Engineer: The target is a Fido domain-containing protein from Desulfolutivibrio: MDTPFECVTLAEIVEANRRLITRFGGRHALMQPGSLEHALARVHGVIPGDPDLPTTTAKAAFLCLRLAQGHFFFDGNKRTAFWTCKATLHLNGFNLSLDTGDVVGRMVSMALKEMDVAAVECWLLTGLTRR

The starting binder is a nanobody, numbered sequentially rather than by an antibody scheme: EVQLVESGGGLVQPGGSLRLSCAASGFRQIFYSMAWFRQAPGKEREGVSGISDDGSRTYYADSVKGRFTISSDNAKNTVYLQMNSLRPEDTAVYYCARDDIGDIGPYSEETFDYWGKGTLVTVSS

Structure prediction before any mutation:
């Protein structure tokens, strides 16, 4: 049975960045609001001509990667990316349990452009369970 | 409107038990951590226990380890604190708190954005 894809909203992602900055330091500023809007439109499949992201995990992986790489925020991009990914998966009935050290290394690899969407999705699947 | 509502506080004799409940409502179904804090008269608020939403990670302050147990019922959006072998020094207002942006770790009150109004626990002969 297919359920509709649910995603965290732009406002929720921005607020998550603010709270993460409060917790870990840095400056809260959304530097590229258009890029964030575009990434969200992409996972909702509303951009003409773009290839489909076929699964919920592929969509979450895409968001994780784009936010980690894209410098959408002044600070906290990696943390905001992982939060966005985990929260979106949770909204779609999944729980994501991954080793903290592994998460740190993988988020760094994403920011350094060492992973593509497929690699991120494969990684997420190693810690994914249904709730 | 998001809400956290504590219940189960009261007066109990030393050595007794109480079970506190924290019911959450109005929150989106994203991941979260829940924690209990307490504040005794004249003291700073301190972390007591915490739990991840899937129950796989828990935290206890040293002063309550072995006596208190945190648990959750996600179907009811409720977190519980079972308090056994209560001592007069456990007397405090107990607050439920929720964090939906970070992982389980050492809890301090600045990591939590949502708070209940508290429930009073008095341990007295």
């Amino acid at each position: 049975m297919d359920t509709p894809f649910e995603c965290v909203t732009l406002a929720e992602i921005v607020e998550a960045n603010r709270r993460l900055i409060t917790r870990f330091g840095g400056r809260h500023a959304l530097m590229q609001p258009g890029s964030l809007e575009h990434a969200l439109a992409r996972v909702h499949g509303v951009i003409p001509g773009d290839p489909d992201l076929p699964t919920t995990t592929a969509k979450a992986a895409f968001l994780c990667l784009r936010l980690a790489q894209g410098h959408f925020f002044f600070d906290g991009n990696k943390r905001t990316a992982f939060w966005t990914c985990k929260a979106t998966l949770h909204l779609n009935g999944f729980n994501l349990s991954l080793d903290t050290g592994d998460v740190v290394g993988r988020m760094v690899s994403m920011a350094l452009k060492e992973m593509d969407v497929a690699a991120v999705e494969c990684w997420l699947l190693t810690g994914l369970t249904r709730r | 409107e998001v809400q956290l509502v504590e219940s189960g506080g009261g007066l109990v004799q030393p050595g007794g038990s109480l079970r506190l409940s924290c019911a959450a409502s109005g929150f989106r179904q994203i991941f979260y951590s829940m924690a209990w804090f307490r504040q005794a008269p004249g003291k700073e608020r301190e972390g007591v226990s915490g739990i991840s939403d899937d129950g796989s990670r828990t935290y206890y302050a040293d002063s309550v380890k072995g006596r208190f147990t945190i648990s959750s019922d996600n179907a009811k959006n409720t977190v519980y604190l079972q308090m056994n072998s209560l001592r007069p020094e456990d007397t405090a207002v107990y607050y439920c708190a929720r964090d939906d942006i970070g992982d389980i770790g050492p809890y301090s009150e600045e990591t939590f954005d949502y708070w209940g109004k508290g429930t009073l626990v008095t341990v007295s002969s």

Where do they meet?

Analyst: On a mostly helical surface. The binder's CDR1 lies against target Trp83, Lys86, Ala87, His90 and Leu91, while its acidic CDR3 faces target Arg19 and Arg23. All structures and outcomes here are computed, not measured.

Engineer: In CDR3, Asp99 forms salt bridges with target Arg19 and Arg23, and Asp100 pairs with Arg19 and hydrogen-bonds through its backbone to Trp83. What do Asp99Thr and Asp100Trp together do to affinity?

Analyst: They reduce predicted affinity, and no reliable bound structure emerges. Removing negative charge opposite the arginines is a likely cause, though neither substitution can be singled out.

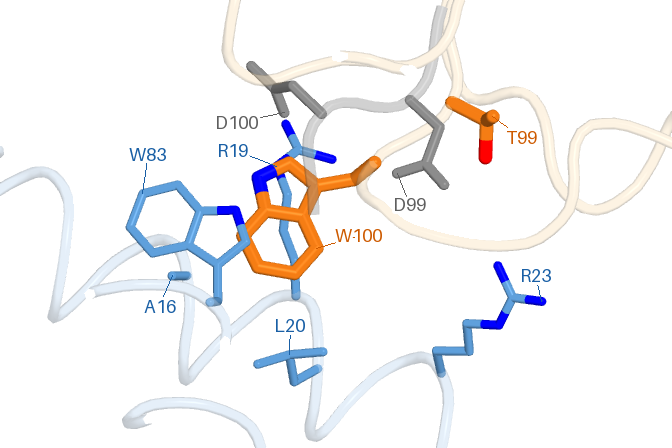
Asp99Thr and Asp100Trp near target Arg19, Arg23 and Trp83, with old side chains gray, new ones orange and target residues blue. Throughout, dashed lines are the polar contacts of just the one model drawn; the text follows the consensus of the predictions, so the two can differ.

Engineer: Arg57 in CDR2 has no consistent target contact. Suppose I say Arg57Ile would impair recognition. True?

Analyst: True, as predicted, and the binder has no dependable placement. The contacts don't explain why. The starting sequence remains the working design.

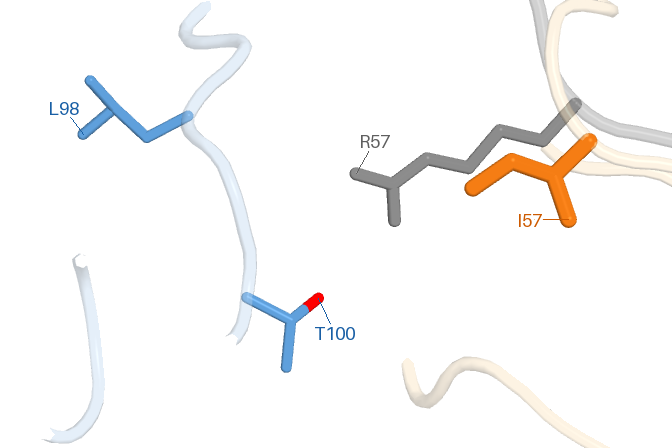
Arg57Ile with target Leu98 and Thr100.

Engineer: Phe31 in CDR1 rests on target Trp83, Lys86, Ala87 and His90, and Thr111 in CDR3 has a backbone hydrogen bond to target Arg23. Gain, loss or no change from Phe31Pro with Thr111Tyr?

Analyst: A predicted gain, so both enter the working design. Pro31 keeps Lys86, Ala87 and His90, while Tyr111 retains the hydrogen bond and also leans on Arg23. Binder Asp103 switches from target Lys86 to Arg23, and binder Asp113 pairs with Arg18 but nears the like-charged Glu15. Proline may stiffen CDR1, though the credit belongs to the pair.

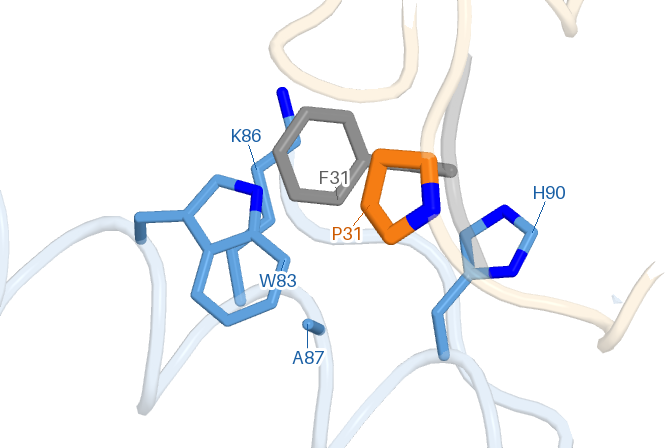
Phe31Pro against target Trp83, Lys86, Ala87 and His90.

Engineer: Ile30 in CDR1 touches target Ala87 and Leu91. How does Ile30Phe affect binding?

Analyst: Positively, by prediction, and it joins the working design. Phe30 keeps Leu91 and reaches target Val8, Glu12 and Trp83. The larger ring probably fills this mostly hydrophobic patch more completely, outweighing the loss of binder Asp103's salt bridge to Arg23.

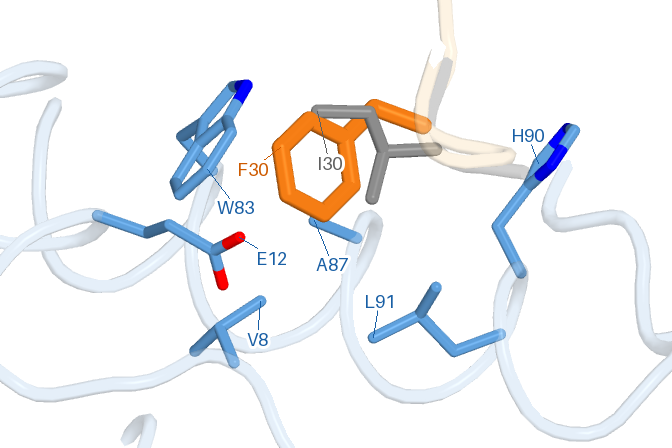
Ile30Phe among target Val8, Glu12, Trp83, Ala87 and Leu91.

Engineer: Pro31 sits on target Lys86, Ala87 and His90. What does Pro31Trp do to affinity?

Analyst: It lowers predicted affinity. Trp31 touches Trp83 and Lys86 but leaves Ala87 and His90, and a new hydrogen bond from binder Asp53 to His90 doesn't compensate. The indole seems to fit this helix face less well.

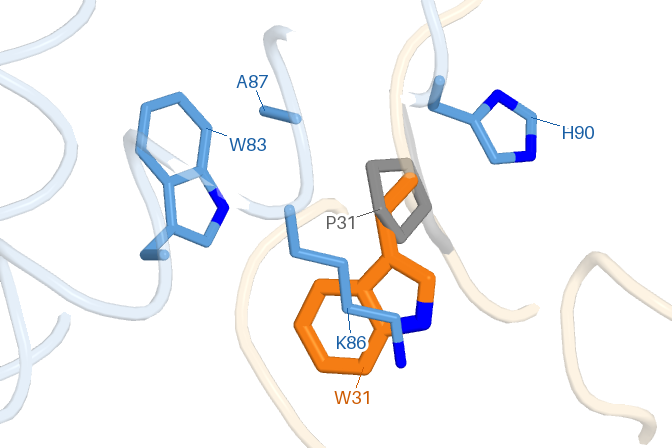
Pro31Trp beside target Trp83, Lys86, Ala87 and His90.

Engineer: Take the same proline, with the same contacts. Pro31Leu would impair recognition. True?

Analyst: True, predicted recognition falls sharply, with no credible complex. Leucine is hydrophobic too, so proline's shape or backbone restraint may be what matters.

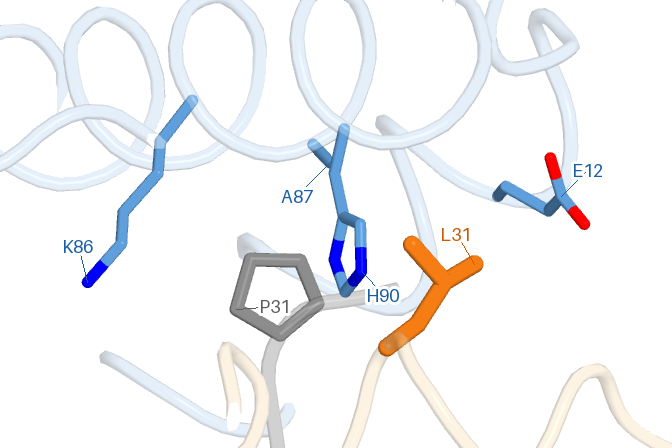
Pro31Leu near target Lys86, Ala87 and His90.

Engineer: Pro31Phe puts the original residue back on that helix. Gain, loss or no change?

Analyst: A large predicted loss, although Phe31 touches target Trp83, Lys86, Ala87 and His90 and adds a backbone hydrogen bond to His90. Those contacts don't account for it. This reversal does isolate proline's advantage over phenylalanine, at least with Phe30 alongside.

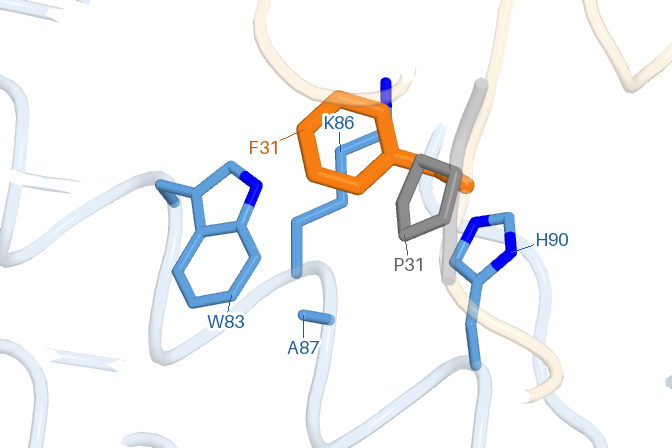
Pro31Phe against target Trp83, Lys86, Ala87 and His90.

Engineer: Asp53 in CDR2 grazes target His90, and Asp99 now pairs with target Arg23. What's the effect of Asp53Gln with Asp99Tyr on binding?

Analyst: Strongly negative in the prediction. Gln53 hydrogen-bonds to His90, and Tyr99 lies against Arg23 without a salt bridge, while binder Ile101 loses touch with that arginine. Packing may be a poor replacement for charge pairing here, but the substitutions aren't separated.

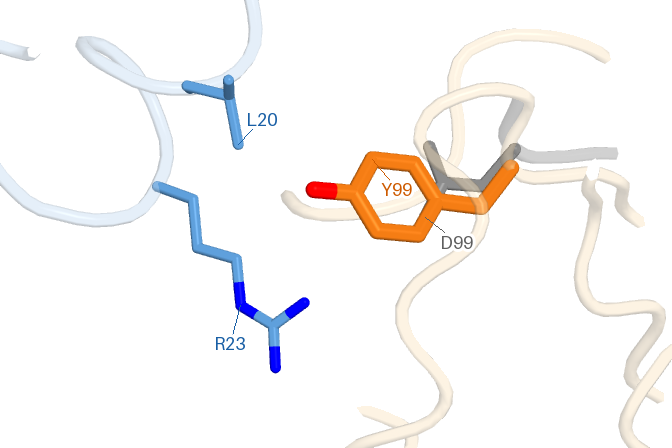
Asp99Tyr near target Leu20 and Arg23.

Engineer: In CDR3, Ile104 has no regular partner, while Tyr111 contacts target Arg23 through packing and a backbone hydrogen bond. What do Ile104Glu and Tyr111Asn do to affinity?

Analyst: They raise predicted affinity, and both carry into the working design. Glu104 only brushes target Thr100, and Asn111 keeps tyrosine's interactions with Arg23, so the ring appears dispensable. Binder Asp113 loses its bridge to target Arg18 but escapes Glu15. Less repulsion might help, though neither substitution earns the credit alone.

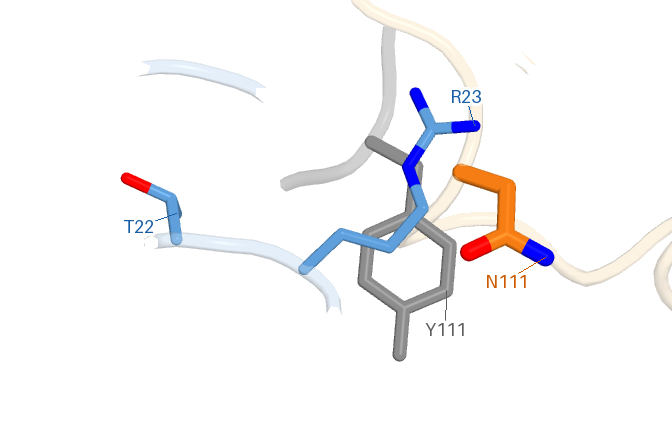
Tyr111Asn beside target Thr22 and Arg23.

Engineer: Gln29 in CDR1 has a backbone hydrogen bond to target His90, and Asp100 holds target Arg19 and Trp83. Gln29Tyr with Asp100Glu would impair recognition. True?

Analyst: True, the variant is predicted to bind less well. Tyr29 meets target Arg131 and loses the His90 bond. Glu100 preserves aspartate's interactions, but binder Phe30 leaves Ala87 and Ile101 leaves Trp83. Both loops may sit less snugly.

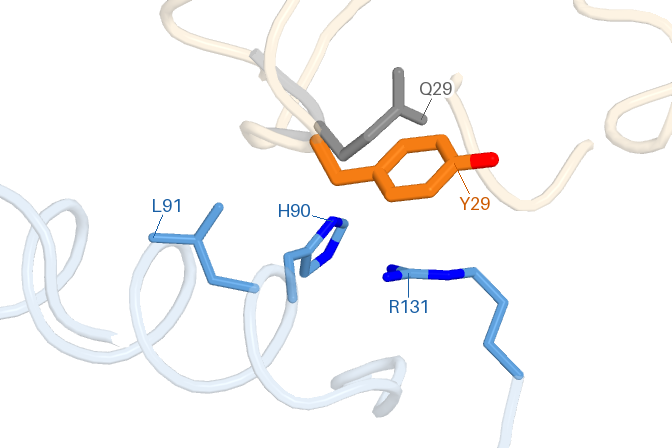
Gln29Tyr near target His90, Leu91 and Arg131.

Engineer: Pro31 covers target Lys86, Ala87 and His90, while Asp113 in CDR3 bridges to target Arg19 and Arg23. Gain, loss or no change from Pro31Ser with Asp113Tyr?

Analyst: A predicted loss. Ser31 gives up Ala87, and Tyr113 touches Arg19 with no salt bridge. A looser CDR1 or the missing charge could be responsible.

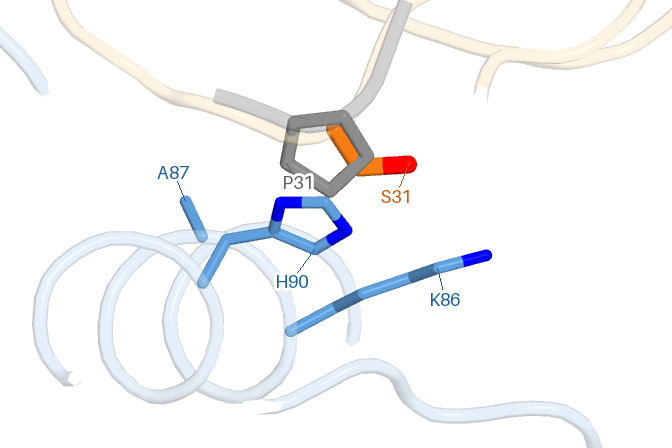
Pro31Ser beside target Lys86, Ala87 and His90.

Engineer: Neither Thr58 in CDR2 nor Glu110 in CDR3 makes lasting contact. What's the effect of Thr58Ile with Glu110Ser on binding?

Analyst: Neutral, as modelled. The replacements don't engage the target either, which probably explains the tolerance. The working design stays as it is.

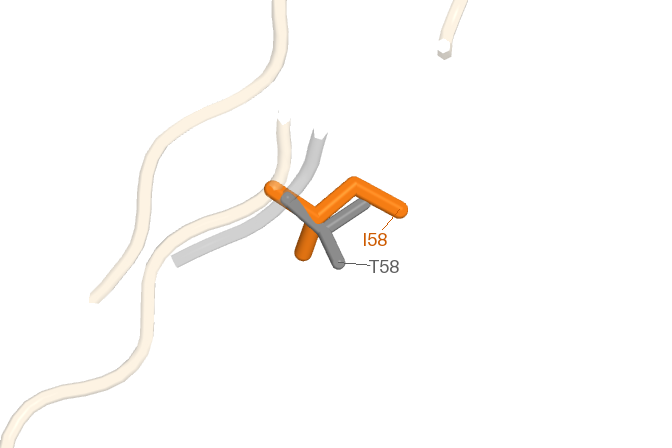
Thr58Ile, with no target residue close enough to draw.

Engineer: Phe30 now nestles among target Val8, Glu12, Trp83, Ala87 and Leu91, and Asp100 still holds Arg19 and Trp83. What do Phe30Tyr and Asp100Glu do to affinity?

Analyst: They greatly reduce predicted affinity. Tyr30 hydrogen-bonds to Glu12 but loses Val8 and Ala87, so its hydroxyl may pull the ring from its hydrophobic seat. Glu100 keeps its partners, yet binder Ile101 again leaves Trp83, so the longer acid may share the blame.

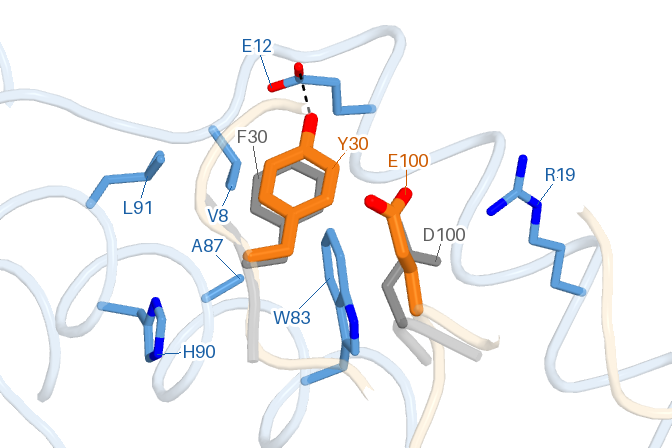
Phe30Tyr and Asp100Glu with target Val8, Glu12, Arg19, Trp83, Ala87 and Leu91.

Engineer: Asp103 in CDR3 only skims target Phe24 and Arg79, while Asp113 pairs with Arg19 and Arg23. Asp103Ser with Asp113Glu would impair recognition. True?

Analyst: Not true; predicted recognition stays about steady, and the variant isn't adopted. Ser103 hydrogen-bonds to Arg23. Glu113 loses the salt bridges and approaches target Glu15, but binder Asp99 picks up Arg19. These changes may roughly cancel.

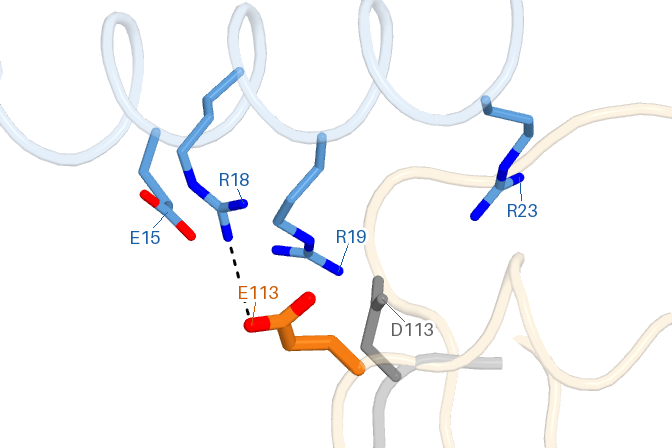
Asp113Glu among target Glu15, Arg18, Arg19 and Arg23.

Engineer: Pro31 still rests on target Lys86, Ala87 and His90, with Asp103 at the fringe of Phe24 and Arg79. Gain, loss or no change from Pro31Val with Asp103Glu?

Analyst: A large predicted loss. Val31 keeps proline's partners, and Glu103 settles on target Leu20 and Phe24. However, binder Gln29 loses its His90 bond and Phe30 loses Ala87, suggesting that valine doesn't support the same CDR1 shape.

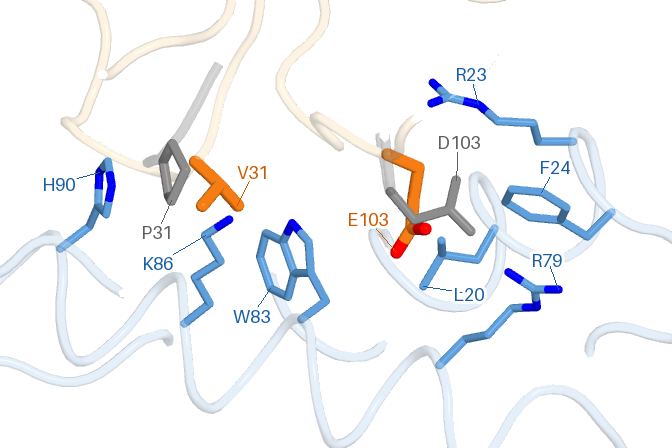
Pro31Val and Asp103Glu with target Leu20, Phe24, Lys86 and His90.

Engineer: From those same starting contacts, what's the effect of Pro31Val with Asp103Met on binding?

Analyst: Strongly negative, by prediction. Met103 touches target Leu20 and Phe24 and makes a backbone hydrogen bond to Arg23. But Val31 misses His90, binder Phe30 loses Ala87 and Leu91, and binder Asp100 loses its Arg19 bridge. Valine is the shared suspect, though longer side chains at 103 could also hurt.

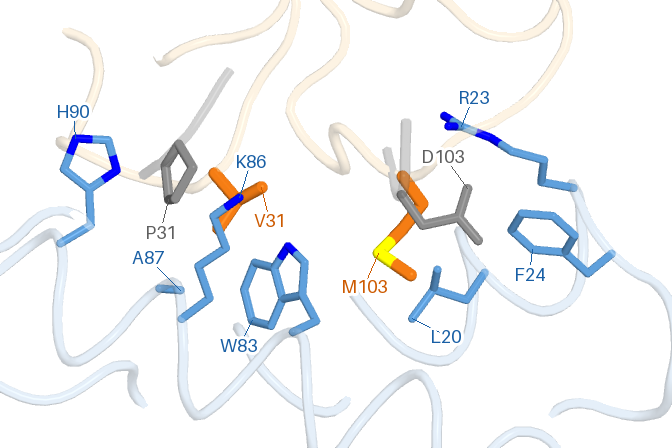
Pro31Val and Asp103Met with target Leu20, Arg23, Phe24, Lys86, Ala87 and His90.

Engineer: At the same positions, what do Pro31Glu and Asp103Thr do to affinity?

Analyst: They cut predicted affinity sharply, leaving no trustworthy bound structure. Glutamate might in principle pair with target Lys86, but it sacrifices proline's rigidity and puts charge near Ala87. That may be the cost, with threonine's share unknown.

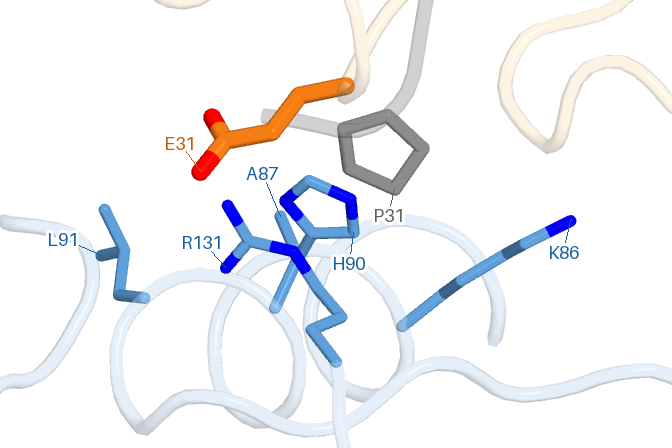
Pro31Glu, laid onto the working design's pose, near target Lys86, Ala87 and His90.

Engineer: Phe30 occupies the patch around target Val8, Trp83 and Leu91, and Asp53 lightly touches target His90. Phe30Asp with Asp53Glu would impair recognition. True?

Analyst: True, severely so in the prediction, and no convincing complex forms. Replacing the ring with an acid probably empties the hydrophobic patch and risks repulsion from target Glu12, though Glu53 may contribute.

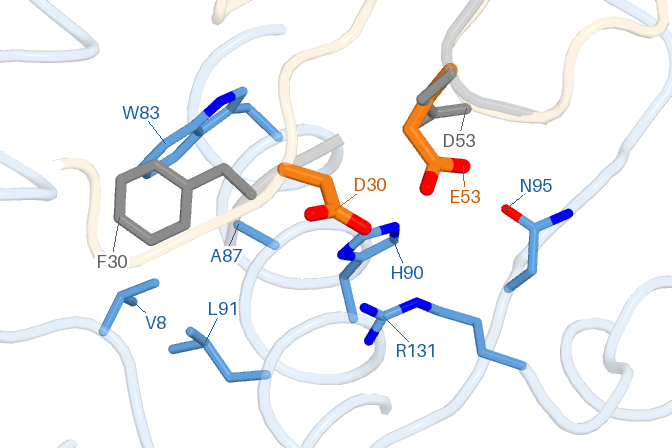
Phe30Asp and Asp53Glu, laid onto the working design's pose, near target Val8, Trp83, His90 and Leu91.

Engineer: Which design comes out best overall?

Analyst: The working design carrying Ile30Phe, Phe31Pro, Ile104Glu and Thr111Asn, the last reached by way of tyrosine: EVQLVESGGGLVQPGGSLRLSCAASGFRQFPYSMAWFRQAPGKEREGVSGISDDGSRTYYADSVKGRFTISSDNAKNTVYLQMNSLRPEDTAVYYCARDDIGDEGPYSEENFDYWGKGTLVTVSS

It is predicted to bind far better than the start, with moderate confidence in the interface.

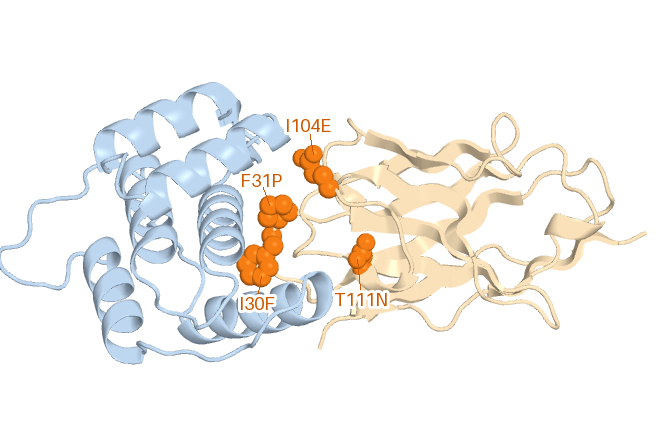
The final complex, with the target pale blue, the binder pale orange and side chains that differ from the start as orange spheres.

Engineer: So what does this target want from a binder?

Analyst: The predictions favor phenylalanine at binder position 30, filling the patch around target Val8, Trp83, Ala87 and Leu91, and a compact, rigid proline at 31 against Lys86, Ala87 and His90. Beside them, binder Arg28 pairs with target Glu6 and Glu12, and Gln29's backbone bonds to His90.

In CDR3, they favor aspartates at 99, 100 and 113 facing target Arg19 and Arg23, with hydrophobic Ile101 against Leu20 and Trp83. Asn111 suffices for the backbone bond to Arg23 and is favored together with Glu104. Binder positions 58 and 110 appear tolerant.

They argue against replacing Pro31 or Arg57 and, on evidence from paired substitutions, against polar groups at 30, lengthening Asp100 or trading the arginine-facing acids for aromatic rings. Extra contacts offer little predicted benefit when they come with a poorer fit elsewhere in the loops.